Our starting design is an antibody Fv, modelled against a DUF2508 domain-containing protein from Eubacteriales. It sits across the target's helices and holds the target's C-terminal tail between its heavy and light chains.

The target sequence is: MAIFKKEQTQKPAGEASSFTRRQLLEDLYLTKNALDTAYANFEAVVDPDLIDCYTYEIYSVQKRYKFLLEQAKQMDLQTFF

The starting design is: VH: QVQLKQSDAELVKPGASVKISCKASGYTFTDVYIHWVKQKPEQGLDWIGYIKPKSGSTKYNEKFKDKVTLTADKSSSTASMHLNSLTSEDSAVYFCKRPEIFAEYWGQGTTLTVSS VL: DILMTQSHKFMSTSVGDRVSITCKASQDIDDVLAWYQQKPGRSPKVLIYSASLRDTGVPDRFTGSGSGTDFTLTISNVQSEDLTDYFCQQSYSTTVTFGVGTKLELK

Modelled complex:
Amino acid sequence: MAIFKKEQTQKPAGEASSFTRRQLLEDLYLTKNALDTAYANFEAVVDPDLIDCYTYEIYSVQKRYKFLLEQAKQMDLQTFF
Amino acid sequence: QVQLKQSDAELVKPGASVKISCKASGYTFTDVYIHWVKQKPEQGLDWIGYIKPKSGSTKYNEKFKDKVTLTADKSSSTASMHLNSLTSEDSAVYFCKRPEIFAEYWGQGTTLTVSS
Amino acid sequence: DILMTQSHKFMSTSVGDRVSITCKASQDIDDVLAWYQQKPGRSPKVLIYSASLRDTGVPDRFTGSGSGTDFTLTISNVQSEDLTDYFCQQSYSTTVTFGVGTKLELK
Repeated sequence: MAIFKKEQTQKPAGEASSFTRRQLLEDLYLTKNALDTAYANFEAVVDPDLIDCYTYEIYSVQKRYKFLLEQAKQMDLQTFF
Repeated sequence: QVQLKQSDAELVKPGASVKISCKASGYTFTDVYIHWVKQKPEQGLDWIGYIKPKSGSTKYNEKFKDKVTLTADKSSSTASMHLNSLTSEDSAVYFCKRPEIFAEYWGQGTTLTVSS
Repeated sequence: DILMTQSHKFMSTSVGDRVSITCKASQDIDDVLAWYQQKPGRSPKVLIYSASLRDTGVPDRFTGSGSGTDFTLTISNVQSEDLTDYFCQQSYSTTVTFGVGTKLELK
């Protein structure tokens, strides 16, 4: 589980702890990859039960991705290119 | 699908002004900063700055602060870069881009040619 | 501003080779470094962020390493589509800066 530190307004975002930024970026990467995989699996199947399976997976991963993006916004990480 | 679609190539005369646009789709425009970069042939990229579309707040590379104005129009989901007092040194390809923390997307680039 | 230096503007290689492209920062940037690939007439594409994390869909033959000031992009088993431009970029400081690039060419 990633540990997130609160970013302080008196410091530029470029001086934020790279440890916290790196952990969030890695989690975002892994979640993005899981989402792409779930979409690919969904597109490859025609069985109704498998369609349902991958549909639930897509929704689950989308929620995790939204959560991680909200953390990144609270940490003001959008100043990183 | 997330997309950043930039305006078409421009051919302009020295001394004129130009506006290069970057239309966003497939996501909530106001949630994501837009960064801008300049690329000249055979040279590295220069970071121009970013805009926060929600507030209109900007950060500029000091190198460009007197040349460039960044704006965002929430109603059309469009970020724009205005360049003034054009010279041949402004001839380049300009890109808009989302920050690294969002599934990184670049606009396709806009070629600006300043020629007399 | 943090100067990003790529010591080789050009590197010659052959398909199947292993090549390492270097990037040096003028000061400690921790791991806040990305590697980009750019083909002619196209937008740059990120390969590596945070010095060593591959972006989605980037082949395993691309490996990033280093921290602090010295960074390396290693391409194992070079493919013909890899014969293009590569540059590094830092966001550690408030002013983003880039290396001028290294062009990987066929020997």

We number sequentially along each chain, without an antibody numbering scheme. Binder residues carry a heavy-chain or light-chain label, and all others are the target's. Every structure and outcome here is computed, with the effect of each replacement judged from a predicted interface and never measured.

Follow the tail first. Gln78 and Thr79 lie against the heavy-chain loops, Phe80 meets both chains, and Phe81 reaches into a pocket lined by framework and CDR3 residues. On the helices, heavy-chain CDR3 touches Leu25, Leu69 and Ala72, while light-chain loops face Arg21 and Arg22. This design is our first baseline, and each trial changes the best design so far.

We begin with heavy-chain Y33G in CDR1. The tyrosine hydrogen-bonds to Asp76, packs against Gln78 and also bonds to it through its backbone. The variant ranks far worse. Glycine has only a backbone bond to Gln78, and although heavy-chain Lys52 picks up Asp76, neighbouring bonds to Gln78 are lost. The ring probably helps hold this stretch of tail in place.

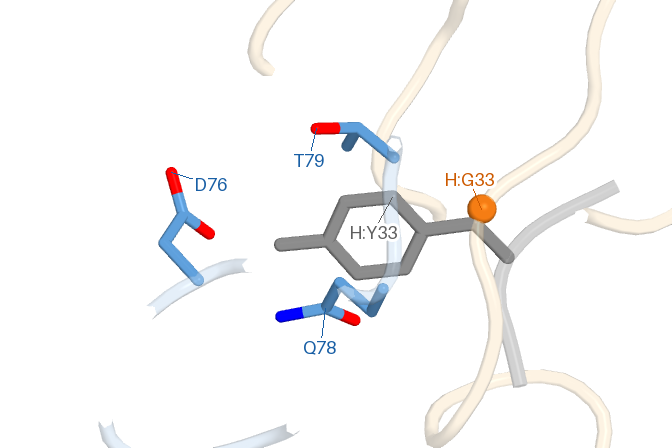
Heavy-chain Y33G near Asp76, Gln78 and Thr79, with the old side chain in gray, the new in orange and target residues in blue. Only one of the repeated predictions is pictured each time, with dashes for its possible hydrogen bonds; some don't hold up in repeat predictions, and the text doesn't count them.

Next is heavy-chain A103Y in CDR3, where alanine only grazes Lys32 and Tyr65. The predicted effect is positive, and this becomes the baseline. The tyrosine packs against both residues and hydrogen-bonds to Asp36 and the backbone of Lys32. Some packing on Leu25 goes, but heavy-chain Ile101 gains Leu28 and Leu69. A large ring with a polar tip seems to fill space that alanine left unused.

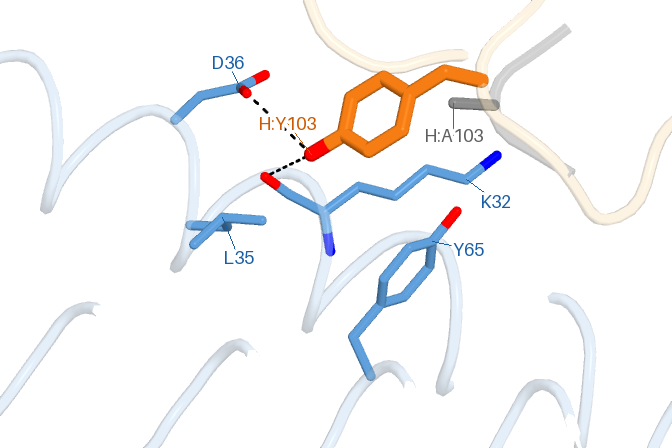
Heavy-chain A103Y with Lys32, Leu35, Asp36 and Tyr65.

Light-chain D55E lengthens a CDR2 aspartate that lightly brushes Tyr29 and Lys32. It comes out behind in the prediction. Glutamate does form a salt bridge with Lys32, but heavy-chain Phe102 loses its backbone bond to that lysine, and heavy-chain CDR3 gives up contacts with Leu28 and Phe80. The new bridge may be drawing Lys32 away from a more useful partner.

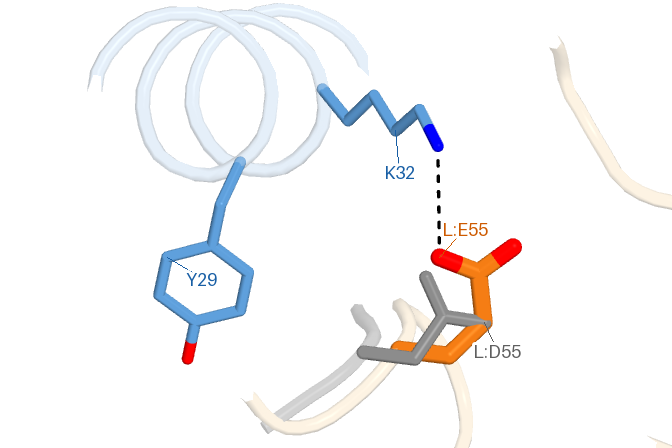
Light-chain D55E beside Tyr29 and Lys32.

In the same loop we try light-chain S50K, replacing a serine whose backbone hydrogen-bonds to Arg22. The calculation disfavors it. Lysine packs against Glu26 and Tyr29, the bond to Arg22 disappears, and heavy-chain CDR3 loses contacts with Phe80, Ala72 and Lys32. A long, positive side chain near the target's arginines plausibly shifts how the whole binder sits.

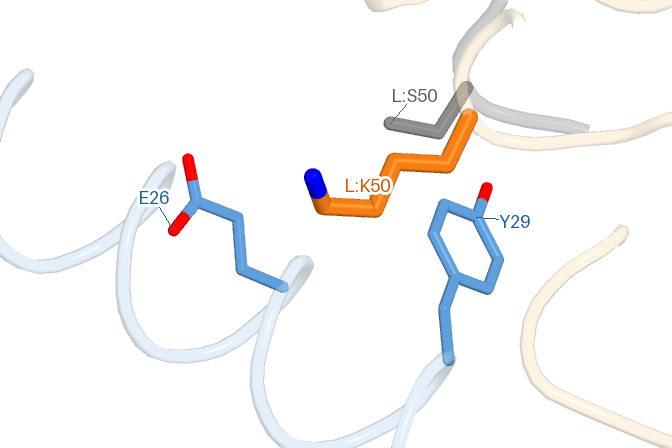
Light-chain S50K with Glu26 and Tyr29, the old binder overlaid on the new pose.

Now consider heavy-chain E100M in CDR3. The glutamate makes a salt bridge with Arg21, packs against Phe80 and Phe81, and pairs backbone to backbone with both. The replacement ranks better, and we carry it forward. Methionine gives up the bridge but keeps the tail contacts, adding packing on Leu25 and a backbone bond to Lys32. Among a leucine and two phenylalanines, a flexible nonpolar side chain is likely more at home than a charge.

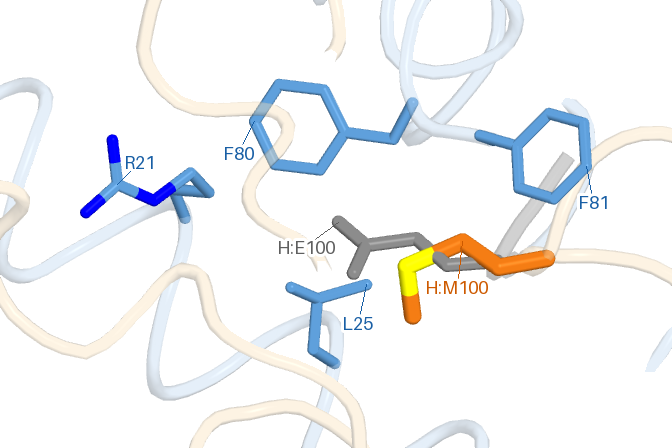
Heavy-chain E100M among Arg21, Leu25, Phe80 and Phe81.

Light-chain D30E takes us to CDR1, where the aspartate now hydrogen-bonds to Ser18 and forms salt bridges with Arg21 and Arg22. The ranking is essentially unchanged, so the baseline stays. Glutamate keeps only the bridge to Arg21. Apparently a negative charge here matters more than its exact reach or set of partners.

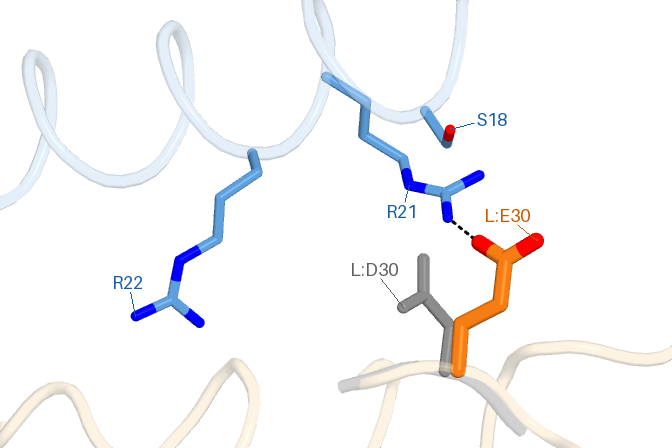
Light-chain D30E facing Ser18, Arg21 and Arg22.

With heavy-chain Y33Q, we exchange the tyrosine that holds Asp76 and Gln78 for a flexible polar residue. The predicted effect is strongly negative. Glutamine merely brushes Leu77, and nearby packing on Gln78, Thr79 and Ala72 falls away. Being able to hydrogen-bond is evidently not enough, perhaps because the tail also needs a firm surface to lie against.

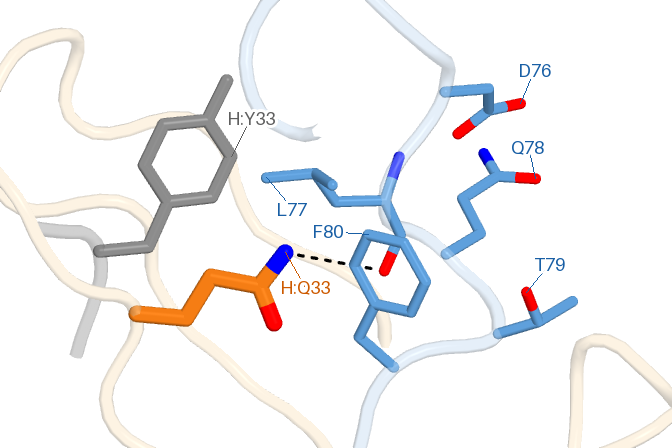
Heavy-chain Y33Q with the target's tail from Asp76 to Phe80.

Light-chain D30I puts a branched hydrocarbon in place of the aspartate that engages Ser18, Arg21 and Arg22. This design falls far behind in the prediction. Isoleucine packs on Arg22 but makes none of the polar contacts, and neighbouring light-chain Asp31 loses its bridge to Arg21. Since glutamate was tolerated, the missing charge is the likely cause.

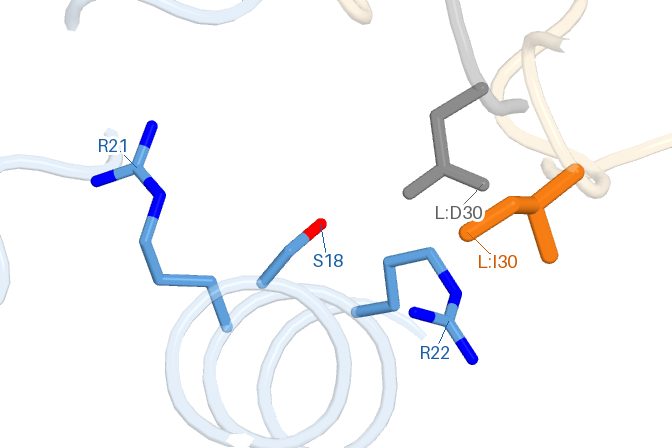
Light-chain D30I near Ser18, Arg21 and Arg22.

Heavy-chain Y103A restores the original alanine, this time with heavy-chain Met100 present. The outgoing tyrosine packs against Lys32, Leu35 and Tyr65 and bonds to Asp36 and the Lys32 backbone. The calculation strongly disfavors the change. Alanine hardly reaches Lys32, and heavy-chain Met100 loses its packing on Leu25 and its backbone bonds to Lys32 and Phe80. This suggests that the ring steadies the rest of the loop.

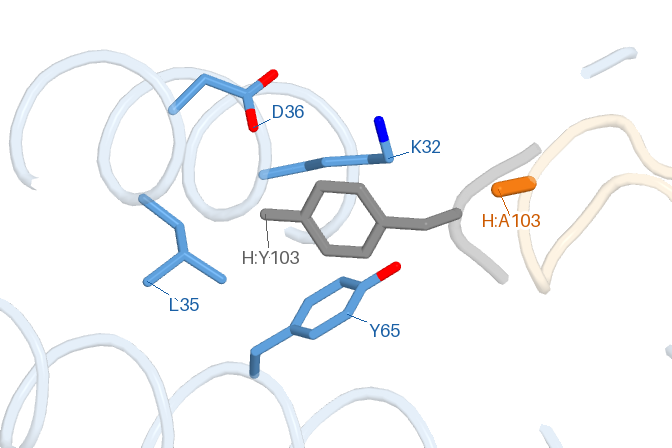
Heavy-chain Y103A with Lys32, Leu35, Asp36 and Tyr65.

What about heavy-chain Y103D, which offers an acid where the tyrosine meets Lys32, Leu35, Asp36 and Tyr65? It ranks far worse. Aspartate makes a salt bridge with Lys32, yet the ring's contacts are gone, and heavy-chain Met100 suffers the same losses as with alanine. The site appears to need bulk and reach, and an added negative charge near Asp36 may not help.

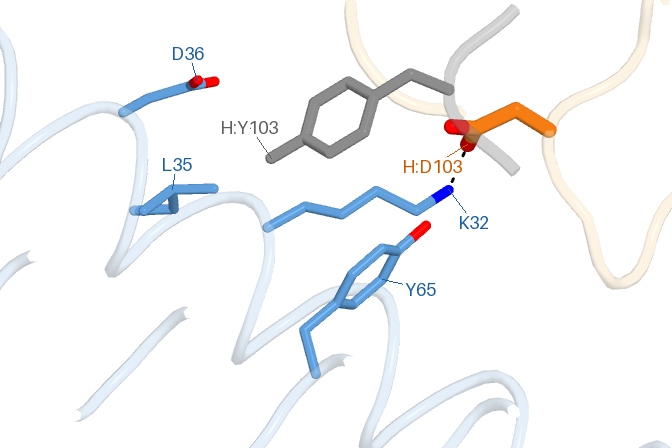
Heavy-chain Y103D beside Lys32, Leu35, Asp36 and Tyr65.

Light-chain D55N removes the charge from the CDR2 aspartate, which in this baseline just skims Lys32. The predicted effect is about neutral, and we keep the aspartate. Asparagine has no lasting contact with the target, and light-chain Asp31 loses some packing on Arg22. The charge seems dispensable here, which suggests that glutamate's earlier cost came from its extra length.

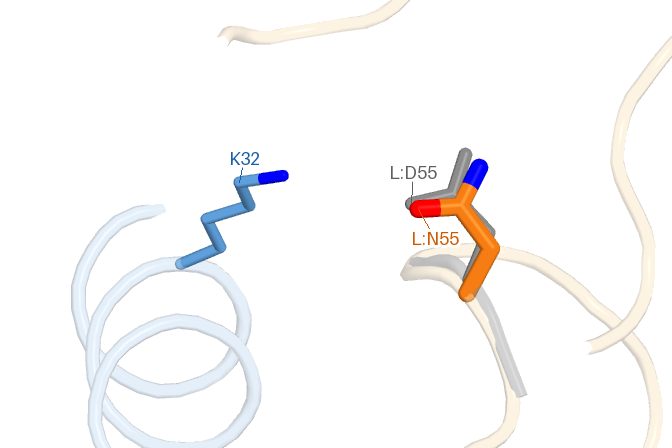
Light-chain D55N and the target's Lys32.

We move to the base of CDR3 for heavy-chain K97M, where lysine packs against Phe81. The outcome is a large drop in the ranking. The prediction cannot place this variant on the target with confidence, so there are no new contacts to explain it. Lysine might support the loop's shape or balance the target's terminal carboxylate, but both ideas are conjecture.

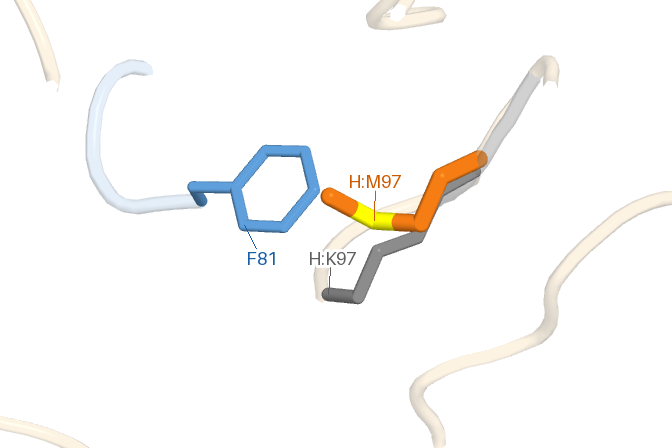
Heavy-chain K97M near Phe81, the variant overlaid on the earlier design's pose.

Heavy-chain Y33L swaps the tyrosine at Asp76 and Gln78 for an aliphatic side chain. It comes out far behind. Leucine packs on Gln78 and Thr79 without tyrosine's hydrogen bonds, and heavy-chain His35 switches from the backbone of Gln78 to that of Thr79 and Phe80. The tail seems to slip, so nonpolar packing alone is probably no substitute for a ring bearing a hydroxyl.

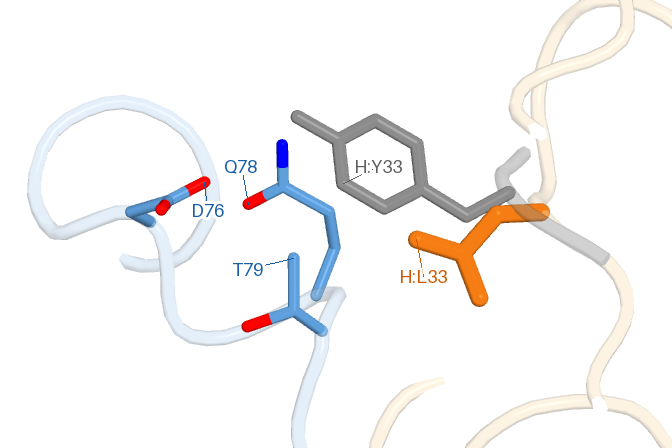
Heavy-chain Y33L with Asp76, Gln78 and Thr79.

In CDR3 of the other chain, light-chain S91M enlarges a serine that packs against Phe80 and hydrogen-bonds to the backbone of Phe81. The predicted effect is heavily negative. Methionine makes only glancing contact with Tyr29 and Phe80. Light-chain Asp30 and Asp31 both lose Arg21, and the latter ends up near the like-charged Glu26. There is probably too little room beside the tail, forcing a different pose.

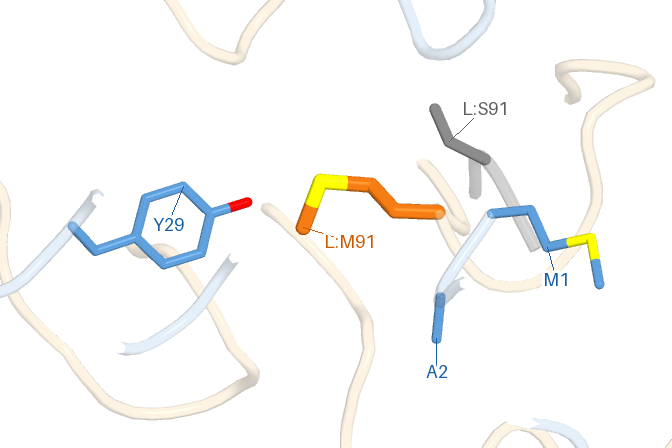
Light-chain S91M with Met1, Ala2 and Tyr29, the old binder overlaid on the new pose.

Heavy-chain Y33G now comes up on the current baseline, where the tyrosine still holds Asp76 and Gln78. The calculation disfavors it by a wide margin. Glycine scarcely meets Gln78, and heavy-chain Asp31 and His35 both lose their bonds to that residue. Heavy-chain Lys52 again bridges to Asp76, but neither this nor the revised CDR3 appears to make up for the ring.

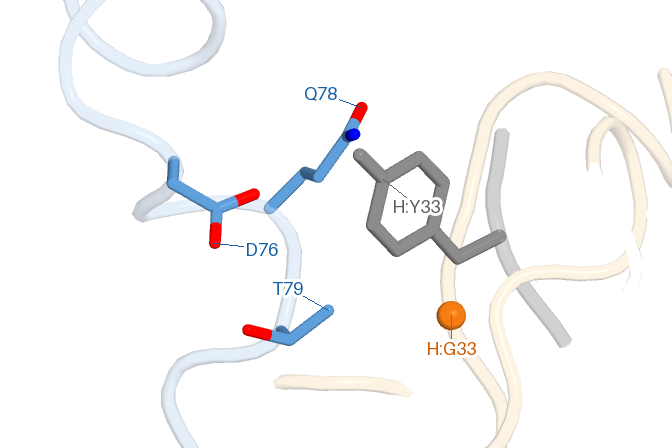
Heavy-chain Y33G on the current baseline, with Asp76, Gln78 and Thr79.

Heavy-chain F102H changes a CDR3 ring that packs against Leu69, Lys73 and Gln78, at a position whose backbone bonds to Lys32. The two designs rank about level, and phenylalanine stays. Histidine keeps the backbone bond and the Leu69 contact and hydrogen-bonds to Gln78, while heavy-chain Tyr103 loses its bond to Asp36. Gains and losses may roughly cancel at this partly polar site.

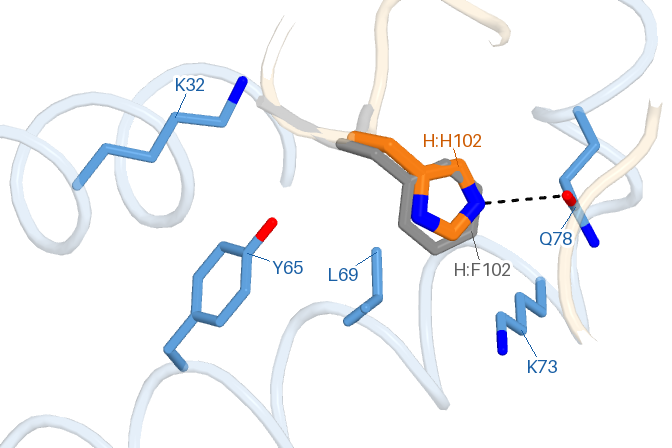
Heavy-chain F102H among Lys32, Tyr65, Leu69, Lys73 and Gln78.

Light-chain D31G removes a CDR1 side chain that forms salt bridges with Arg21 and Arg22 and packs against the latter. The variant ranks much worse. Glycine makes no consistent contact, and farther off, heavy-chain Ile101 lets go of Leu69 and Ala72. The acid likely anchors this edge of the interface, although glycine's flexibility could also contribute.

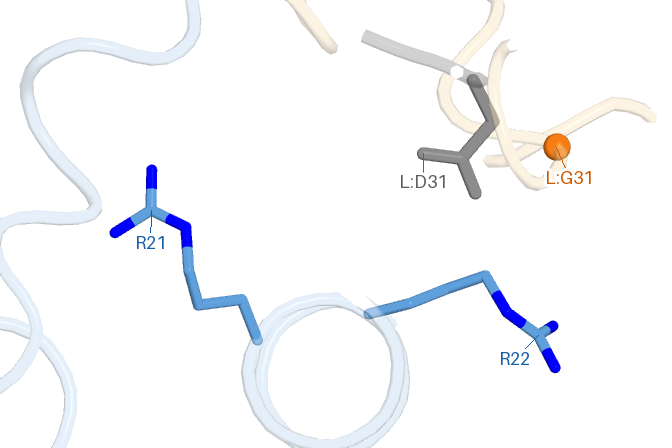
Light-chain D31G opposite Arg21 and Arg22.

Light-chain L53Y brings an aromatic ring to CDR2, where leucine packs against Glu26 and Tyr29. It comes out behind in the prediction. Tyrosine keeps Glu26 but trades Tyr29 for Leu30, while heavy-chain Met100 picks up Tyr29. Leucine may simply fit this helix face better, though these contacts give no clear explanation.

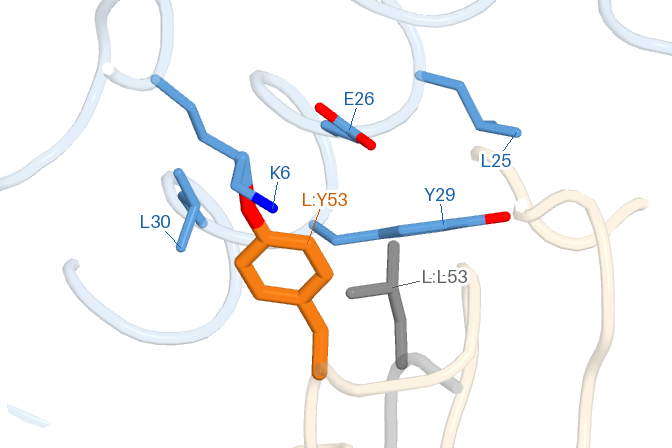
Light-chain L53Y with Lys6, Leu25, Glu26, Tyr29 and Leu30.

That leaves the design carrying heavy-chain A103Y and E100M as the best overall. It ranks far better than the start and its predicted interface is confident, though whether it really binds is unknown.

Its sequence is: VH: QVQLKQSDAELVKPGASVKISCKASGYTFTDVYIHWVKQKPEQGLDWIGYIKPKSGSTKYNEKFKDKVTLTADKSSSTASMHLNSLTSEDSAVYFCKRPMIFYEYWGQGTTLTVSS VL: DILMTQSHKFMSTSVGDRVSITCKASQDIDDVLAWYQQKPGRSPKVLIYSASLRDTGVPDRFTGSGSGTDFTLTISNVQSEDLTDYFCQQSYSTTVTFGVGTKLELK

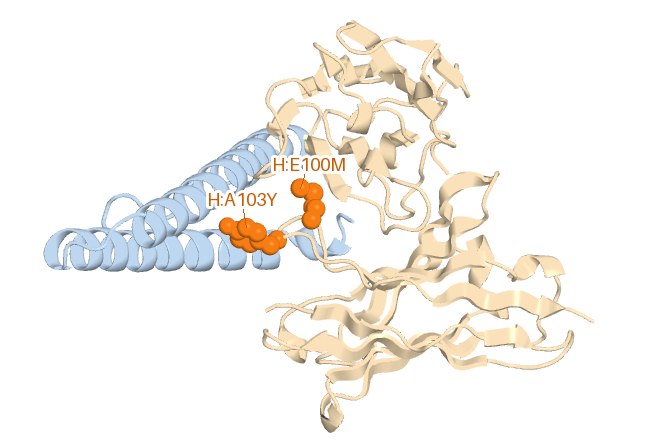
The whole final complex, with the target in pale blue, the binder in pale orange and the side chains that differ from the start as orange spheres.

So what does this target want from a binder? At the tail, the predictions favor a pocket around Phe81 that keeps heavy-chain Lys97 and the small light-chain Ser91, with heavy-chain Tyr33 holding Asp76 and Gln78. On the helices, they favor a nonpolar side chain such as methionine at heavy-chain 100, between Leu25 and the tail's phenylalanines, and tyrosine at heavy-chain 103, spanning Lys32, Leu35, Asp36 and Tyr65. Either phenylalanine or histidine serves at heavy-chain 102. Opposite Arg21 and Arg22, they favor acids at light-chain 30 and 31, with aspartate or glutamate acceptable at 30.

The predictions argue against giving up either heavy-chain tyrosine, stripping those acids, or putting larger side chains at light-chain 50, 53, 55 and 91. They also caution against chasing salt bridges. Both new bridges to Lys32 come in designs that rank worse, while replacing the heavy-chain bridge to Arg21 with nonpolar packing comes out ahead.